Reshaping an antibody against a Neisseriales acyl-CoA-binding protein

The starting design is an antibody Fv seated on a patch of helices and an adjoining loop of an acyl-CoA-binding protein from Neisseriales. All structures and outcomes here are computed, and none has been measured.

Target: MSELEQQFIEMVEAVKNATINFQPNNIEKLKLYAFYKQATIGDIQGECPSVMNMVERAKWNAWNAIKGWSKEKAMQAYIDILKDK

Starting design: VH: EVQLQESGPSLVKPSQTLSLTCSVTGDSIEDGFWSWIRKFPGNKLEYMGYIDPIGITDYHPSLKSRISITRDTSKNQYYLQLNSVTTEDTATYYCARLGSNYWGQGTSVTVSS VL: DIVLTQSPATLSVTPGDSVSLSCRASQSVSNVLHWYQQKSHESPRLLIKYISQRLSGIPSRFSGSGSGTDFTLSINSVETEDFGMYFCQQDRKDPLTFGGGTKLEIK

Predicted structure:
């Protein structure tokens, strides 16, 4: 396990367990969602949801916007958004 | 409550750029999908594109090479830019929040030499 | 592009009549089919989403049905305020497309 992967896993657990002082707004939630999915799954899968389903479309858009990013790039982006807070 | 208002020129010459502004009051443009839709003579509607809560855009493929939708969150405005217009771009242009019944009143744009 | 063909192009009726407006898709749009109304000199108004789900404030005389490629908007007992254009719209596949519209007019 790389040092980056270990740092990412620790940060995900810290966010999940609320062991750091981080209160994301809706935009930050979408970005973290996309970074996490790209880091753990890779490129977006499935069909683009209707714009009438705005929450699911926004999540799809956020993940689709980073299609092609390496797993490592997504891990670093996840960590970086939290450090900027 | 939420109100949208289009503004911009009513006459544009062929090959020029059409630029429109949508001014939004009553809600933040960071809280929705903000679109441009146009109605041609003969009552045909065309969905042009949107800008989403984090600034990601989606455009109709037939327009993708010449359309741009942008925003200024500090002014709570979003914009349409349509390059290289022809007479076929003559239409009433609407700004609208997708998935809702919040629309501007529409602005008539004629492309003519 | 998915083409939506609406028929008839014009429908002339007397207030109180019940009518059906047809929308046919060139390929399946599943249930991702919506209906808009546009009255003269007004902006379009979303009436029904996902075939049959009326938006808040839309009178119960409006109803939608269908599936796949064939869809119907029904208006039970047309009122004078209902005259105008009706458009179907799909967003199952990009690009989002509208039908050509049906004009509902007074006879």
């Amino acid at each position: 396990m790389s040092e980056l992967e270990q740092q990412f896993i620790e940060m995900v657990e810290a966010v999940k367990n609320a062991t750091i002082n981080f209160q994301p707004n809706n935009i930050e939630k979408l970005k973290l969602y996309a970074f996490y999915k790209q880091a753990t799954i890779g490129d977006i899968q499935g069909e683009c949801p209707s714009v009438m389903n705005m929450v699911e479309r926004a999540k799809w858009n956020a993940w689709n916007a980073i299609k092609g990013w390496s797993k490592e790039k997504a891990m670093q982006a996840y960590i970086d958004i939290l450090k900027d807070k | 409550e939420v109100q949208l208002q289009e503004s911009g020129p009513s006459l544009v010459k062929p090959s020029q750029t059409l630029s429109l502004t949508c001014s939004v009051t009553g809600d933040s443009i960071e809280d929705g999908f903000w679109s441009w839709i146009r109605k041609f003579p003969g009552n045909k509607l065309e969905y042009m594109g949107y800008i989403d809560p984090i600034g990601i855009t989606d455009y109709h493929p037939s327009l993708k090479s010449r359309i741009s939708i942008t925003r200024d969150t500090s002014k709570n405005q979003y914009y349409l830019q349509l390059n290289s217009v022809t007479t076929e771009d003559t239409a009433t242009y609407y700004c609208a929040r997708l998935g809702s019944n919040y629309w501007g009143q529409g602005t008539s744009v004629t492309v003519s030499s | 592009d998915i083409v939506l063909t609406q028929s008839p192009a014009t429908l002339s009726v007397t207030p109180g009549d019940s009518v059906s407006l047809s929308c046919r898709a060139s390929q399946s749009v599943s249930n991702v089919l919506h209906w808009y109304q546009q009255k003269s000199h007004e902006s379009p108004r979303l009436l029904i989403k996902y075939i049959s789900q009326r938006l808040s404030g839309i009178p119960s005389r409006f109803s939608g049905s269908g599936s796949g490629t064939d869809f119907t908007l029904s208006i039970n007992s047309v009122e004078t305020e209902d005259f105008g254009m009706y458009f179907c719209q799909q967003d199952r596949k990009d690009p989002l497309t509208f039908g050509g519209g049906t004009k509902l007019e007074i006879k």

Residues are numbered sequentially along each chain. The heavy chain covers the helices, with F33 in CDR-H1 and Y50, D52, I54 and I56 in CDR-H2 spread between target I27 and A65. The light chain takes the loop: its D91 hydrogen-bonds to target S50 and the V51 backbone, its R92 pairs with target E47, and its H34, L46 and Y50 surround target M52. Each round modifies the baseline, the best design so far.

Round 1 is heavy-chain Y50→I + I56→Y. Y50 lies against target V51 and R57 and hydrogen-bonds to R57 and N61, while I56 rests on target N61 and A65. The pair is predicted to bind far more weakly, with no reliable pose. Losing one ring and crowding in another could each do harm, and the two cannot be separated.

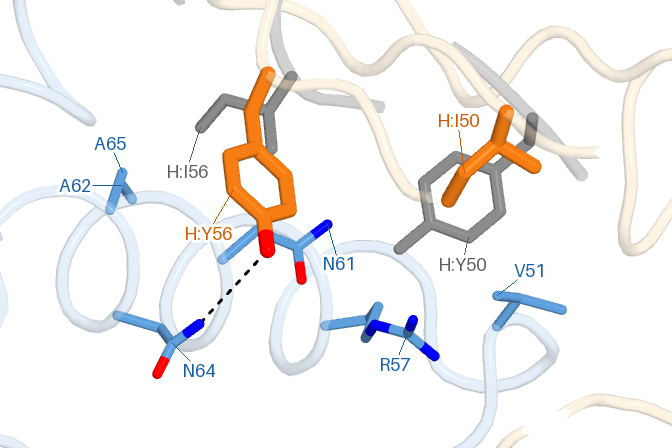
Heavy-chain Y50→I + I56→Y near target V51, R57, N61 and A65, with old side chains gray, new ones orange and target residues blue. Only one of the repeated predictions is pictured each time, with dashes for its possible hydrogen bonds; the discussion ignores those that don't recur across predictions.

Round 2 makes light-chain V32→Y in CDR-L1, where valine only grazes target S50. The prediction is essentially unchanged. The ring reaches target P49 and S50, and a few contacts appear elsewhere, so this spot seems to accept bulk without rewarding it.

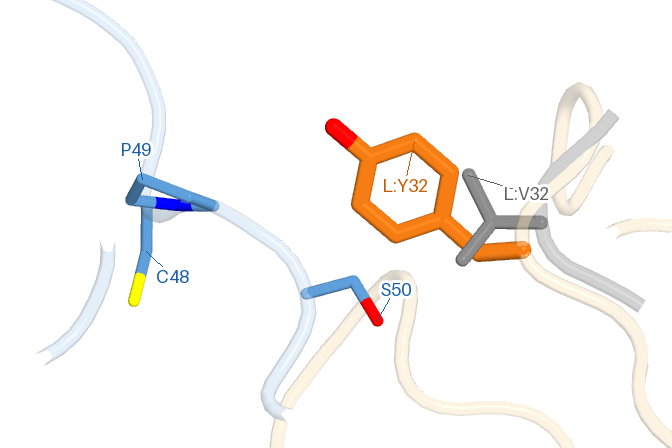
Light-chain V32→Y beside target C48, P49 and S50.

Round 3 combines heavy-chain F33→G + I56→F. F33 sits against target M54, R57 and A58, and I56 against N61 and A65. This design comes out behind in the prediction. F56 keeps the isoleucine's partners, whereas G33 hardly reaches M54. The missing ring is the likelier cause, though neither replacement is tested alone.

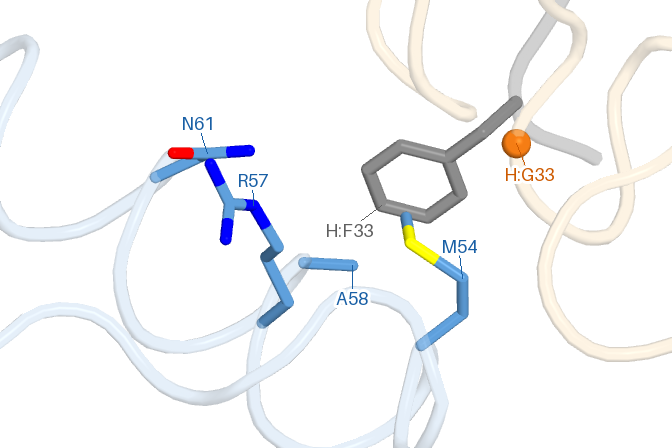
Heavy-chain F33→G with target M54, R57, A58 and N61.

Round 4 tries heavy-chain F33→Y, adding a hydroxyl to the ring that contacts target M54, R57 and A58. Predicted binding is much weaker, and the complex has no dependable pose. The site may be too snug for the extra oxygen, or unable to offer it a hydrogen bond.

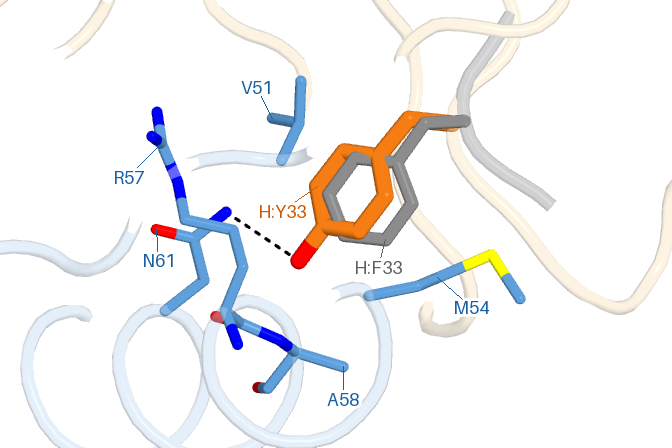
Heavy-chain F33→Y among target V51, M54, R57, A58 and N61.

In round 5, heavy-chain Y50→F removes the hydroxyl from the residue that leans on target V51 and R57 and bonds to R57 and N61. The design holds level in the prediction. Both hydrogen bonds go while the packing stays, suggesting that the ring does most of the work.

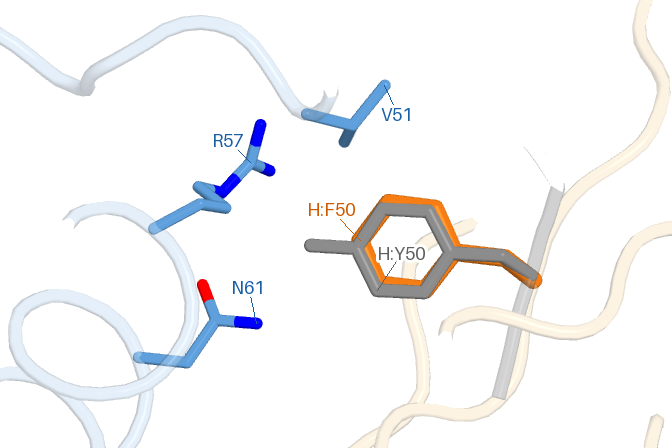
Heavy-chain Y50→F beside target V51, R57 and N61.

Round 6 brings heavy-chain I54→T, where isoleucine meets a nonpolar patch of target I27, L30 and A62. Predicted binding hardly moves. Threonine lets go of A62 but still covers I27 and L30, which is apparently enough.

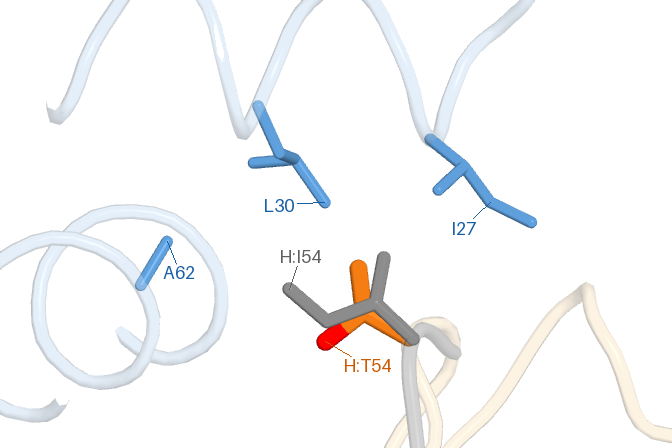
Heavy-chain I54→T against target I27, L30 and A62.

Round 7 is heavy-chain D52→T, replacing an aspartate that hydrogen-bonds to target N61. It falls far behind in the prediction. Threonine touches N61 without bonding, and heavy-chain I56 loses its contact with that residue too. The carboxylate probably both satisfies the asparagine's amide and positions this part of CDR-H2.

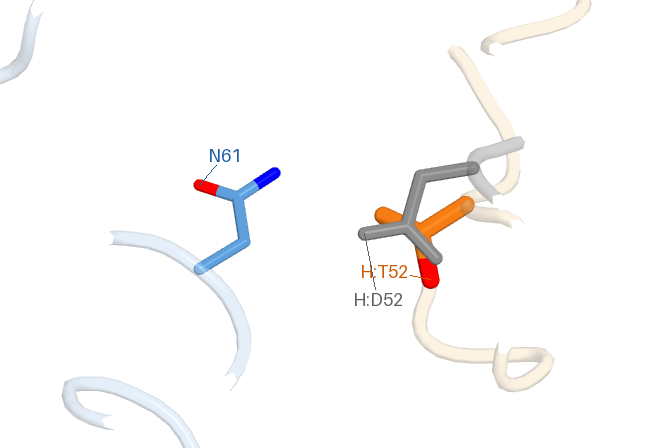
Heavy-chain D52→T facing target N61.

Round 8 joins heavy-chain P53→Y + light-chain D91→N. The proline in CDR-H2 just brushes target I27, and the aspartate in CDR-L3 bonds to target S50 and the V51 backbone. The result is predicted to bind much more weakly. Yet N91 keeps those bonds and Y53 gains target L30, M54 and A58, so the contacts do not explain it. Loss of the proline's rigidity or the aspartate's charge could be responsible.

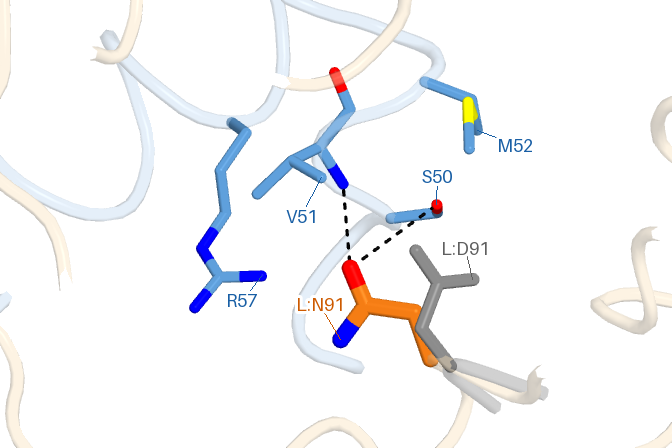
Light-chain D91→N with target S50, V51, M52 and R57.

Round 9 makes heavy-chain L98→R in CDR-H3, where leucine rests on target V51. The prediction puts it far behind and yields no trustworthy pose. A long, charged side chain is presumably hard to bury against a valine, especially with target R57 nearby.

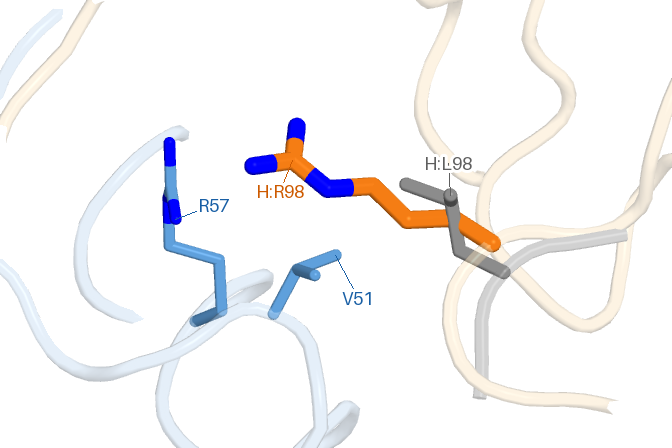
Heavy-chain L98→R near target V51 and R57.

Round 10 tests heavy-chain Y50→Q, again at the tyrosine that engages target V51, R57 and N61. This one is predicted to bind more weakly. Glutamine only skims V51 and R57. Since phenylalanine is tolerated, the position seems to need a broad, flat surface more than a polar tip.

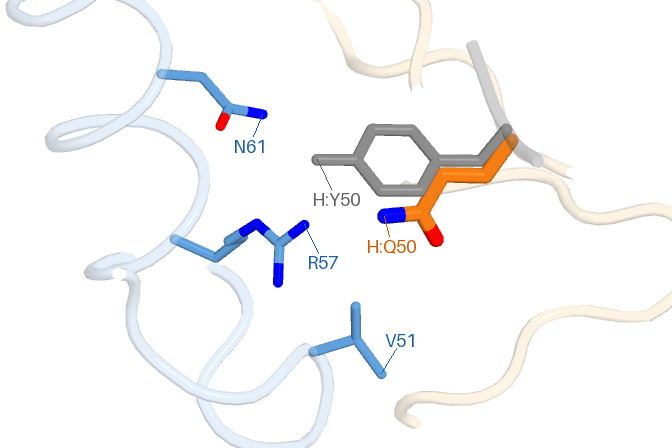
Heavy-chain Y50→Q beside target V51, R57 and N61.

Round 11 is heavy-chain I54→L, at the contact with target I27, L30 and A62. It comes out ahead in the prediction and becomes the baseline. Leucine keeps all three partners and adds target K31. Branching farther from the backbone probably lets it fill the patch better than isoleucine or threonine does.

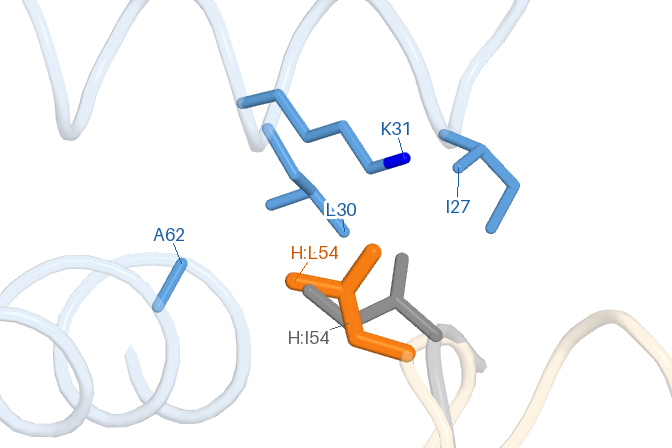
Heavy-chain I54→L against target I27, L30, K31 and A62.

Round 12 introduces heavy-chain D58→Y, at a CDR-H2 position with no lasting target contact. It is predicted to bind about as well as the baseline, which stays. Tyrosine makes only glancing contact with target R57, probably too little to matter.

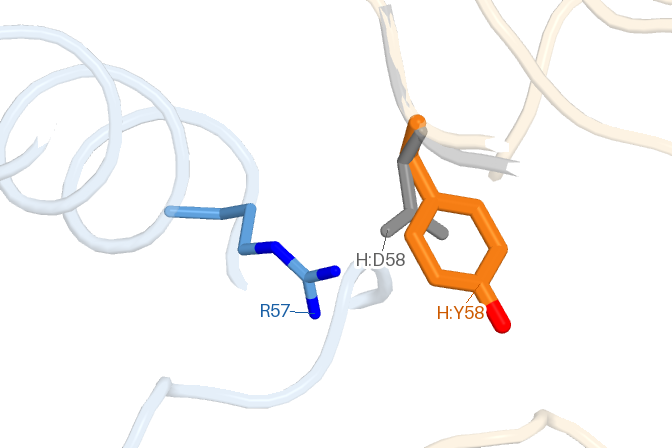
Heavy-chain D58→Y near target R57.

Round 13 pairs heavy-chain D52→T + light-chain D91→L. The first aspartate bonds to target N61, the second to target S50 and the V51 backbone. Predicted binding drops sharply. T52 scarcely meets N61, and heavy-chain Y50 loses its bond there as well. L91 lies on target V51 and M52 and keeps a backbone hydrogen bond with S50. D52→T is already very costly alone, so the leucine's share is unknown.

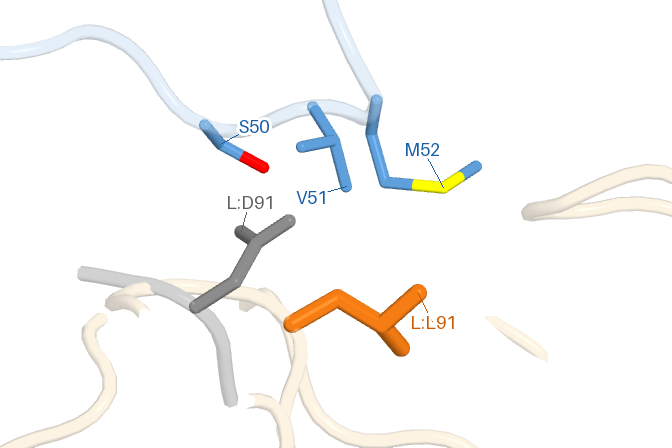
Light-chain D91→L with target S50, V51 and M52.

Round 14 is heavy-chain F33→Y + Y50→K, altering both rings that flank target R57, one also touching M54 and A58, the other V51 and N61. The design lands far behind in the prediction, without a convincing pose. F33→Y does that by itself. Lysine beside an arginine looks unfavorable too, but this round cannot show it.

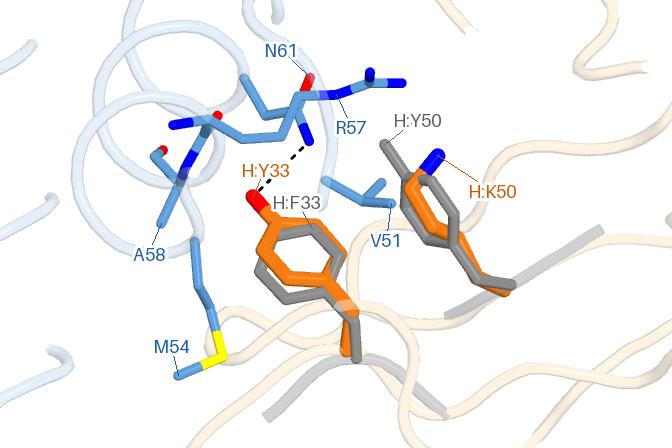
Heavy-chain F33→Y + Y50→K around target V51, M54, R57, A58 and N61.

Round 15 makes heavy-chain D31→F in CDR-H1, where aspartate lightly touches target N26. The variant is predicted to bind more tightly and is carried forward. The ring spreads over target N26, L30 and M54, while heavy-chain P53 settles onto target L30 and A58. The gain likely comes from covering nonpolar surface that a short, charged residue leaves exposed.

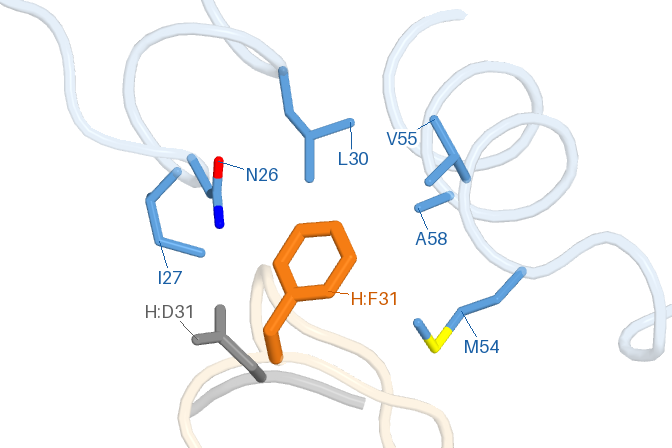
Heavy-chain D31→F among target N26, I27, L30, M54, V55 and A58.

Round 16 tries heavy-chain N101→G, a CDR-H3 residue that makes no consistent contact with the target. The prediction is a draw, and the baseline stands. Glycine makes no contact either, and the loop appears to tolerate the added flexibility.

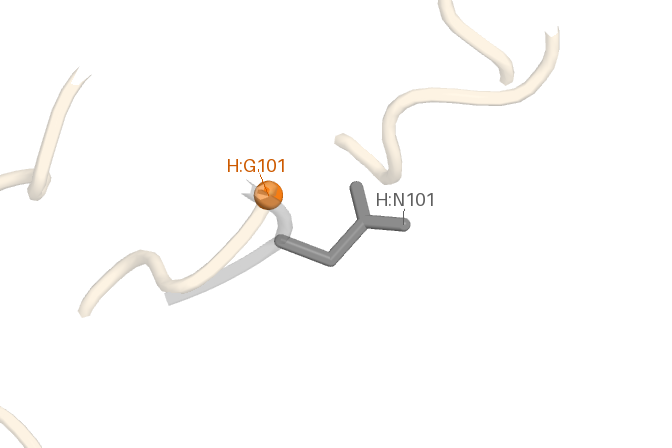
Heavy-chain N101→G, with no target residue close enough to draw.

Round 17 combines heavy-chain I29→D + light-chain L96→V, in CDR-H1 and CDR-L3. Neither old residue has a steady hold on the target. The pair comes out ahead in the prediction and becomes the baseline. D29 forms a backbone hydrogen bond with target N26, and V96 grazes target V51. Heavy-chain F31 trades target L30 for V55 and A58, while heavy-chain F33 and P53 release A58. This suggests a favorable reseating of the interface, but neither replacement can take the credit alone.

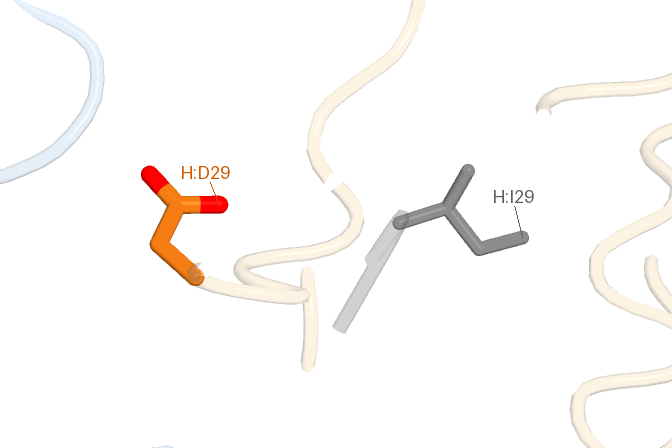
Heavy-chain I29→D, with the old binder laid onto the new pose and no target residue close enough to draw.

Round 18 is heavy-chain I56→G + light-chain D94→N. In this baseline I56 rests on target N61, and D94 in CDR-L3 forms a salt bridge with target R57. The design is predicted to bind far more weakly. Glycine loses touch with the target, asparagine barely reaches R57, and a second salt bridge to R57, from heavy-chain D58, also disappears. Lost packing and lost charge pairing may both contribute.

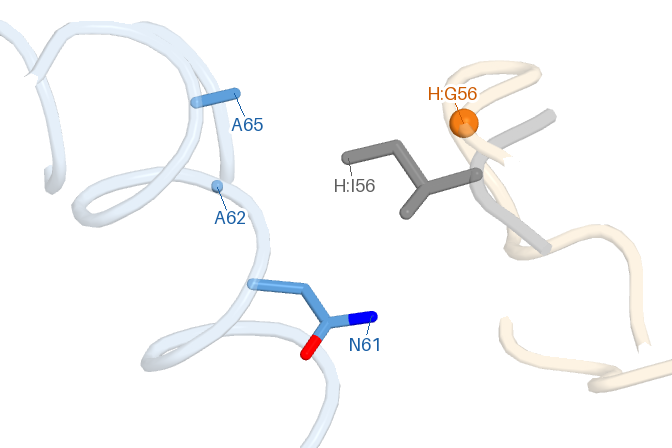
Heavy-chain I56→G near target N61, A62 and A65.

The best design is therefore that of round 17, carrying heavy-chain I29→D + D31→F + I54→L and light-chain L96→V. It is predicted to bind far more tightly than the start, with a confidently modelled interface.

Final design: VH: EVQLQESGPSLVKPSQTLSLTCSVTGDSDEFGFWSWIRKFPGNKLEYMGYIDPLGITDYHPSLKSRISITRDTSKNQYYLQLNSVTTEDTATYYCARLGSNYWGQGTSVTVSS VL: DIVLTQSPATLSVTPGDSVSLSCRASQSVSNVLHWYQQKSHESPRLLIKYISQRLSGIPSRFSGSGSGTDFTLSINSVETEDFGMYFCQQDRKDPVTFGGGTKLEIK

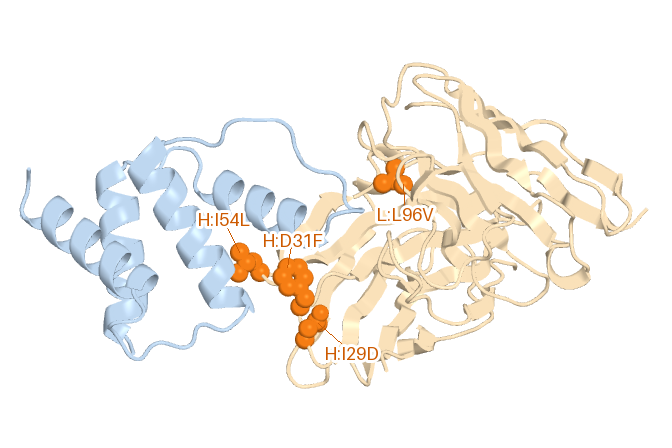
The whole final complex, with the target pale blue, the binder pale orange and side chains that differ from the start shown as orange spheres.

The predictions favor a binder that extends nonpolar cover over the target's helices: leucine at heavy-chain 54 for target I27, L30, K31 and A62, and phenylalanine at heavy-chain 31 for target N26, M54, V55 and A58. At the center they favor phenylalanine at heavy-chain 33, tyrosine or phenylalanine at 50, aspartate at 52 to bond with target N61, and leucine at 98 beside target V51 and M52. Heavy-chain D29 and light-chain V96 are supported only as a pair.

Evidence from combined replacements, which is less certain, favors keeping heavy-chain P53 and I56, light-chain D91 at the target loop and light-chain D94 opposite target R57. The changes to avoid, by these predictions, are a hydroxyl on the ring at heavy-chain 33, loss of the ring at 50, threonine at 52 and arginine at 98. Extra aromatic bulk at light-chain 32 or heavy-chain 58 brings no predicted benefit.